Mutations in a minibinder designed against a 4'-phosphopantetheinyl transferase

The target was a 4'-phosphopantetheinyl transferase superfamily protein from the Terrabacteria group, possibly a single domain of it. Its binding site consisted mostly of β-strands and adjoining loops, which a 71-residue minibinder met chiefly with its first helix and fifth strand. All structures were computed, and each effect on binding reflects a calculation on the interface rather than an experiment.

Target sequence: MQFSYGPCGKPEIAANSDCKGICFNLSDSQGLALYAVTRGRKIGVDLEQIRAVPNMEEIADRFFSQQESAALQSVAAEEKARAFFNCWTRKEAYIKAMGDGLSFPLDKFSVSLIPGEPAKLLNVEGDRSAPERWYLKELVTAPDCIAAIAVECKGDRALEIINWELVRSFEF

Starting binder: MKLRFYLGDYYLEIEYDEETNELNVYADDPADAEALKESLEEYFLKNDTRNLLRGEDREQKGDVGIIQVEL

Modelled complex:
Amino acid sequence: MQFSYGPCGKPEIAANSDCKGICFNLSDSQGLALYAVTRGRKIGVDLEQIRAVPNMEEIADRFFSQQESAALQSVAAEEKARAFFNCWTRKEAYIKAMGDGLSFPLDKFSVSLIPGEPAKLLNVEGDRSAPERWYLKELVTAPDCIAAIAVECKGDRALEIINWELVRSFEF
Amino acid sequence: MKLRFYLGDYYLEIEYDEETNELNVYADDPADAEALKESLEEYFLKNDTRNLLRGEDREQKGDVGIIQVEL
């Protein structure tokens, strides 16, 4: 068994085959860390602090899909930062789960981003079944943070027994 | 402190002893335990082990376990 570091610098367990053993991913942002663990599934997590985004439209035009950029433009001004980080964290979680970092074209897949609506992988160019093979979820965390997780689904309704627990077992 | 994960039928346990500052991982497959332990130690050693893992024992059952830590 060997560890590998993806292009984004986070260590993960890599076997000579798909994530058959324990898979994990972490993300941290000033003062908070999320560490996700599963077995036999690709997994990615991303955490960001909500902040002002200078040149938000330019960044979206460059890195978001056309569908995502249009959705972002429809969001009320006071919610655009939250919508932007919804999109950003969901895309990053998916990319990290794939193990490629930025090598996959960011504008060639779409995630949901409207505040208050469920996190979802909407489409991936060249992979019409991807939305059915991936589970995305917004993770509830600190009020000034946005986080998302992406987990590989291995098929049909049997995977809907996935239970998510946000554990705060580590306190100072 | 112990975090127990029942990932389906697979048992995984993360234990941190704040008195000895020792992190231990147990799993049905010892190789998985060793790999996860190395990853956790690398992260926490890199960020100063005095970011103590404290709290009550917890148990998680399902397909994914999530650990949230305030640094």

Each mutant was made from the best design so far and compared with it. Residues below belong to the binder unless assigned to the target.

Y43A/I67P ranked far worse. Helix residue Y43 had lain against target L26, D28 and A33, hydrogen bonding to D28, while I67 in the fifth strand had paired its backbone with target Y35. The mutant could not be placed reliably on the target. Alanine removes the ring and proline lacks a backbone NH, so either could have been responsible.

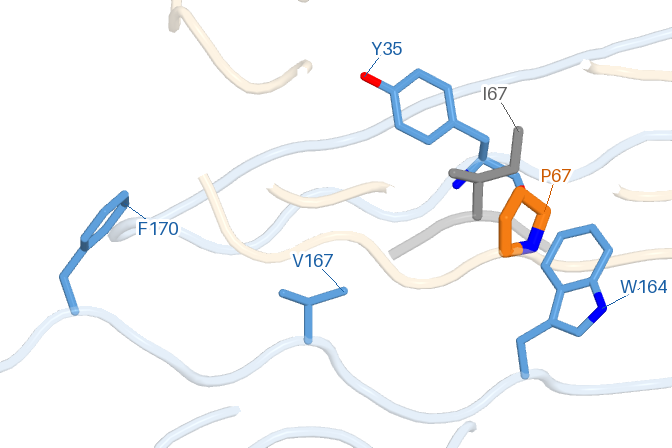
I67P with target Y35, W164, V167 and F170; in close-ups, old side chains are gray, new ones orange and target residues blue. Each close-up shows one of several predicted models, with close polar atoms joined by dashes; the text goes by what most predictions agree on, which may be fewer bonds.

A35E/K61F left the ranking essentially unchanged and was not kept. Helix position 35 only grazed target F24, whether alanine or glutamate. In the fourth strand, F61 brushed target E160 and I162, where lysine had made no lasting contact. Both positions seemed too peripheral to matter much.

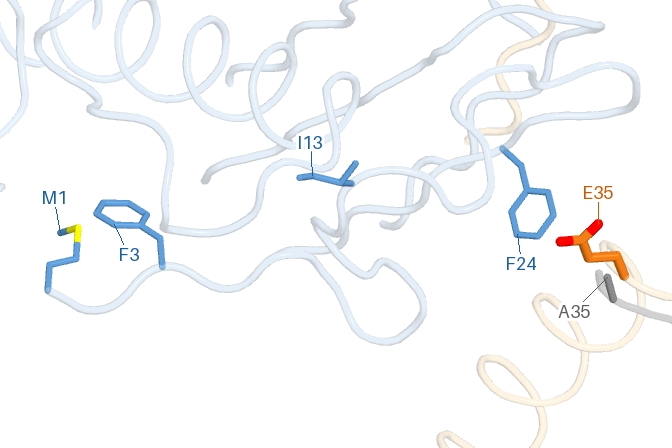
A35E with target M1, F3, I13 and F24.

I66W/E70Q also ranked about level and was set aside. In the fifth strand, I66 had touched target L139, whereas tryptophan also reached L34, A36, T141 and N163 and paired its backbone with target I162 and W164. Q70 replaced glutamate's faint contacts with a hydrogen bond to the target G31 backbone. L36 lost target F24, which may have offset these additions.

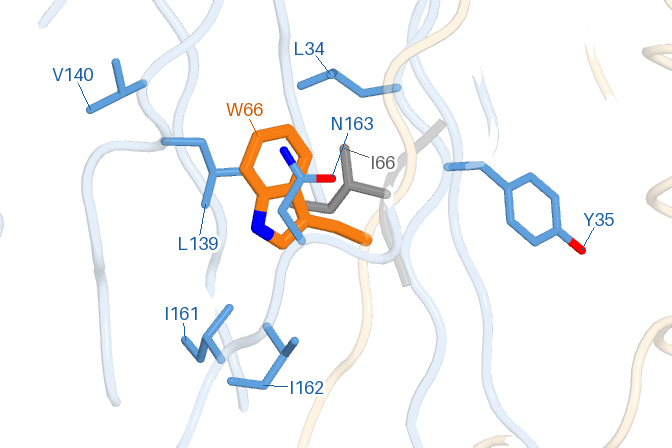
I66W with target L34, Y35, L139, I162 and N163.

A predicted loss followed E38K/L40Y, both in the helix. Position 38 had no steady contact with either charge. L40 had rested against target Y35, which the tyrosine scarcely reached, suggesting that a rigid ring fitted this space less well.

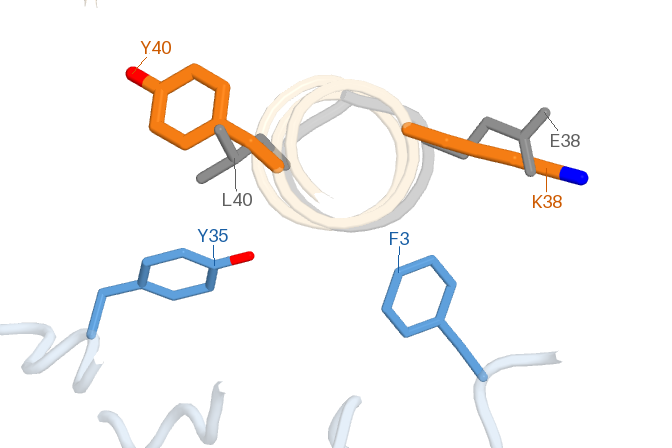
L40Y and E38K with target F3 and Y35.

D32N/V69I ranked better and became the best design so far. Helix residue N32 retained the contact with target I22 and added a hydrogen bond to its backbone. I69 preserved valine's strand pairing with target A33 while reaching target Y35 and L166. Its extra carbon plausibly filled a hydrophobic gap, although the mutations were not separated.

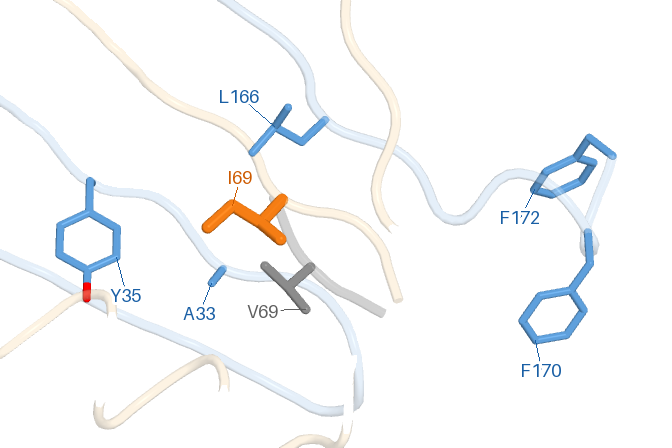
V69I with target A33, Y35, L166, F170 and F172.

L40M/E70K brought a predicted gain, and both mutations were carried forward. M40 contacted target Y35 much as leucine had. E70, by then paired through its backbone with target L166 and R168, had sat near the like charge of target E165. Lysine kept the pairing and formed a salt bridge with that glutamate, making charge reversal the likelier explanation.

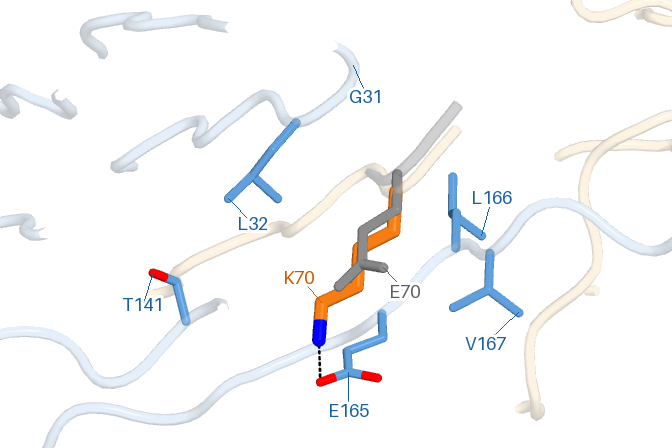
E70K with target L32, E165, L166 and V167.

K2R/F44G ranked worse. Lysine and arginine in the first strand both merely skimmed target W164. Glycine removed the light contact of helix residue F44 with target L166, and L53 lost that leucine too. Glycine may also have loosened the helix.

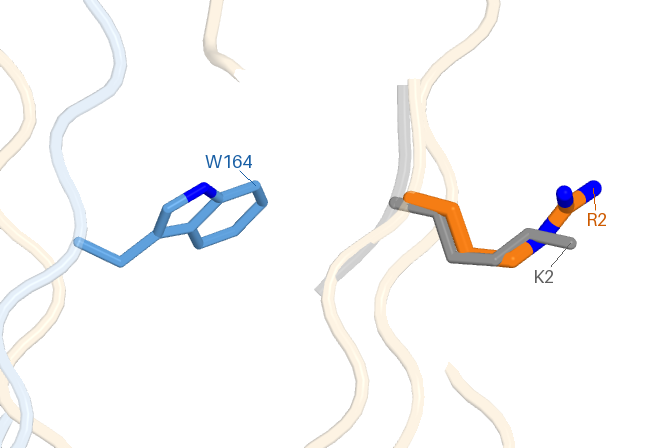
K2R with target W164.

With L3E/R58A came a large predicted loss. L3 in the first strand and R58 in the fourth had both leaned on target W164. The binder shifted, leaving E3 against target F24 and A58 out of contact. Stripping two neighbours from the tryptophan, and putting a charge in place of leucine, probably undermined the original placement.

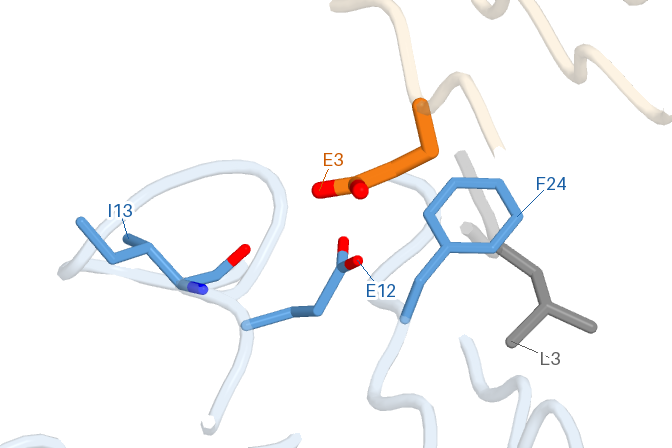
L3E with target E12, I13 and F24, the old binder laid onto the new pose.

L36Y/V64L ranked worse. Helix residue Y36 touched target F24 and Y35, as leucine had, but nearby S39 lost its packing against both. In the fifth strand, L64 kept valine's backbone pairing and contact with target V151, adding target T38 and I161. Crowding by the tyrosine may have outweighed this, though L64 could also have contributed.

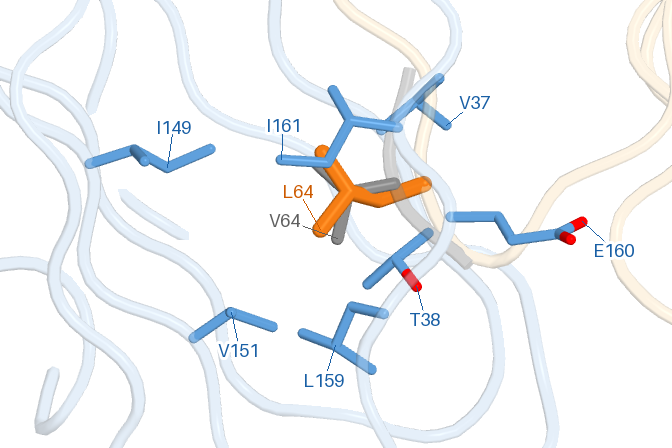
V64L with target T38, I149, V151 and I161.

For G62R/V64L, the predicted loss was large. G62, in the fourth strand, had just met target E160, and arginine found no stable partner. L64 reached target I149, V151 and I161 but lost the backbone pairing with target E160. The binder shifted and L3 left target W164. Position 62 may have needed glycine's flexibility, but leucine's share remained unresolved.

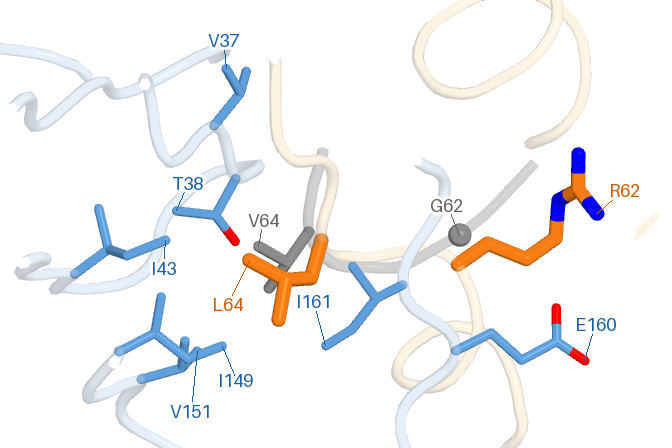
V64L and G62R with target I149, V151, E160 and I161.

D9W/A31M made no appreciable difference to the ranking and was dropped. Tryptophan gave up the salt bridge between loop residue D9 and target R39, while helix position 31 stayed clear of the target. The salt bridge therefore appeared dispensable.

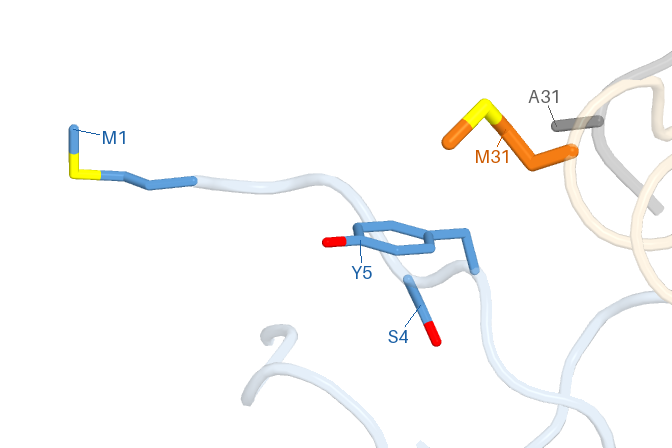
A31M with target M1, S4 and Y5.

D63E/I66Q ranked far worse. Loop residue D63 had hydrogen bonded with target T38 and E160, and I66 had lain against target A36 and L139 while pairing with target I162 and W164. No dependable binding arrangement emerged for the mutant. A polar amide probably suited this hydrophobic patch less than isoleucine or tryptophan, and the longer glutamate may have disturbed the loop.

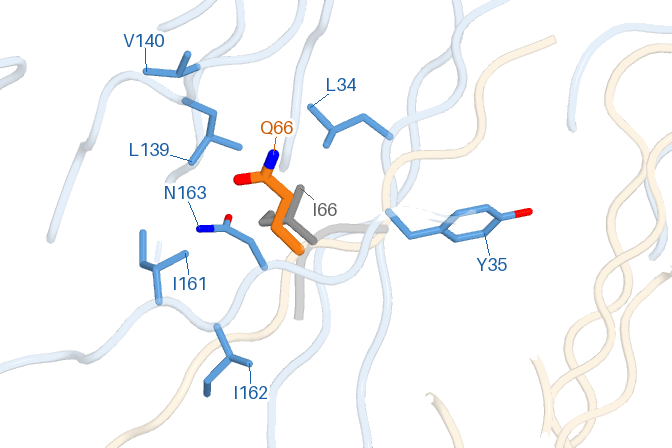
I66Q with target L34, Y35, L139, I161 and I162.

N32D/G65A gave a predicted gain and became the best design so far. The restored aspartate kept contact with target G21 and I22 and hydrogen bonded to the latter's backbone. A65 maintained glycine's strand pairing with target V37 and added a methyl group against target I162. Alanine may also have steadied the strand. The reversal suggested that the earlier gain had owed more to V69I than to D32N.

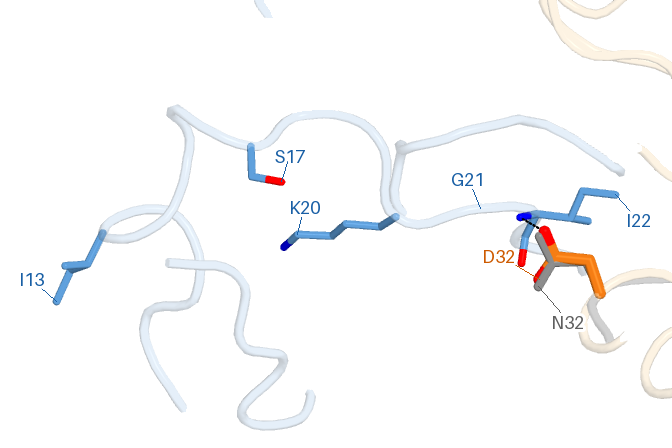
N32D with target S17, K20, G21 and I22.

F5M/V64M ranked better, and both mutations were retained. In the first strand, M5 made weaker contact with target I162 than phenylalanine had. M64 preserved its backbone pairing and extended beyond target V151 to T38, I43, L159 and I161. Flexible, unbranched methionine may have fitted this largely hydrophobic pocket better than valine or leucine, though each substitution here had a different partner mutation.

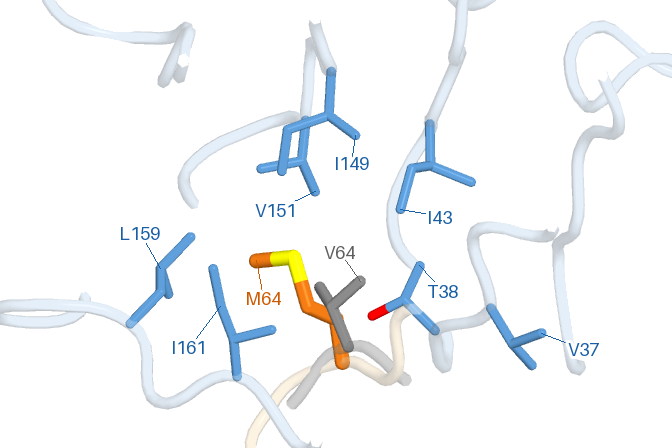
V64M with target T38, I43, V151, L159 and I161.

F44T/D63N produced a predicted loss. N63 replaced an unfavourable approach to the like-charged target D156 with a hydrogen bond, and added another to the target A158 backbone. Threonine, however, lost the contact of F44 with target L166. As with F44G, removing the ring may have been costly, here despite apparently better polar contacts.

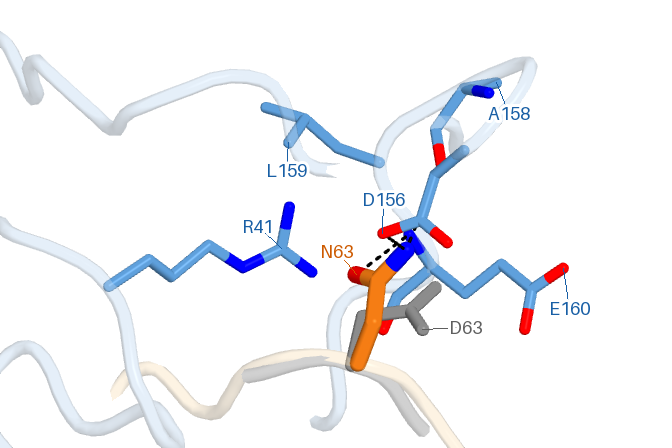
D63N with target R41, D156, A158, L159 and E160.

I14T/L71V ranked far worse. At the binder's terminus, valine kept leucine's contact and backbone pairing with target G31. In the second strand, the smaller, polar T14 lost isoleucine's contact with target W164, and M1 lost that ring as well. This again pointed to the hydrophobic surroundings of the tryptophan.

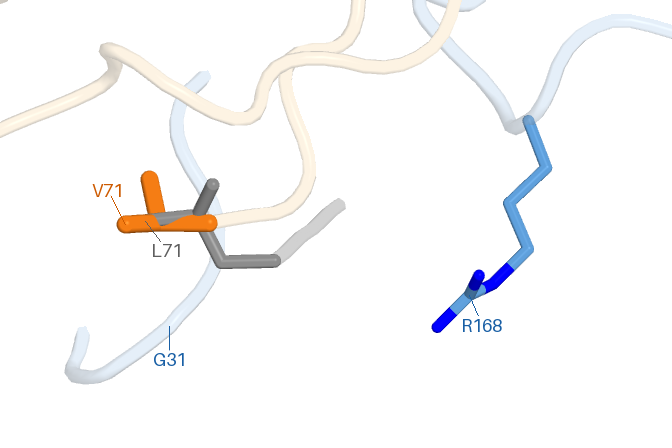
L71V with target G31 and R168.

K61R/Q68R ranked worse. Position 61 remained marginal, brushing target I162. In the fifth strand, R68 kept glutamine's contacts and added a hydrogen bond to target N163 and a salt bridge with target E165. Yet M1 and I14 lost target W164, even as M5 gained it. The contacts did not clearly explain the loss.

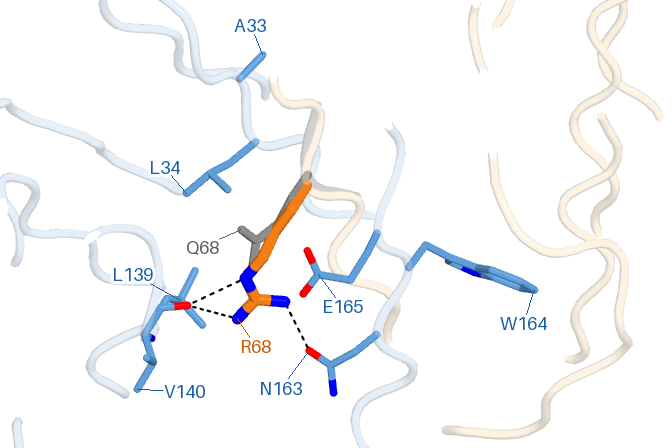
Q68R with target L34, V140, N163, W164 and E165.

The best design overall was the F5M/V64M mutant, which differed from the start by F5M/L40M/V64M/G65A/V69I/E70K. It ranked far better than the starting binder, and its interface was predicted with confidence.

Final binder: MKLRMYLGDYYLEIEYDEETNELNVYADDPADAEALKESMEEYFLKNDTRNLLRGEDREQKGDMAIIQIKL

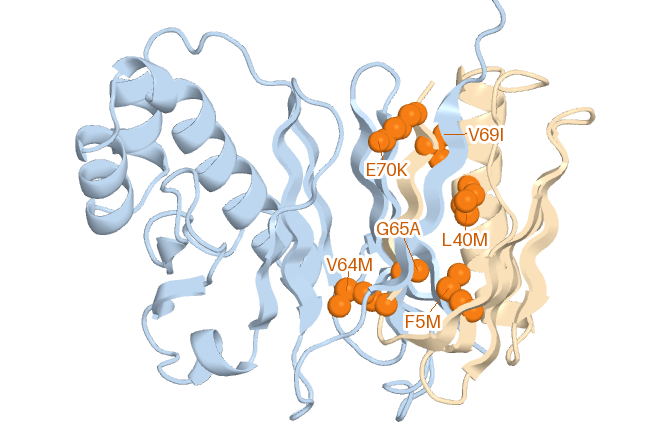
The final complex, with the target pale blue, the binder pale orange and side chains that differ from the start as orange spheres.

Although mutations were always tested in pairs, the predictions favoured a consistent arrangement. Binder residues 63 to 71 carried the interface, pairing on one side with target G31, A33, Y35 and V37 and on the other with the target strand from E160 to R168. The preferred side chains were methionine at 64, alanine at 65, sizeable hydrophobic residues at 66 and 69, and lysine at 70 opposite target E165. The models also favoured hydrophobic L3 and I14 around target W164, aliphatic residues at 36 and 40 near target F24 and Y35, and aromatic Y43 and F44. Changes to avoid, by the same predictions, were proline in the paired strand, polar residues at 3, 14 or 66, arginine at 62, tyrosine at 36 or 40, and loss of the rings at 43 and 44. Extra polar contacts did not by themselves ensure a predicted gain.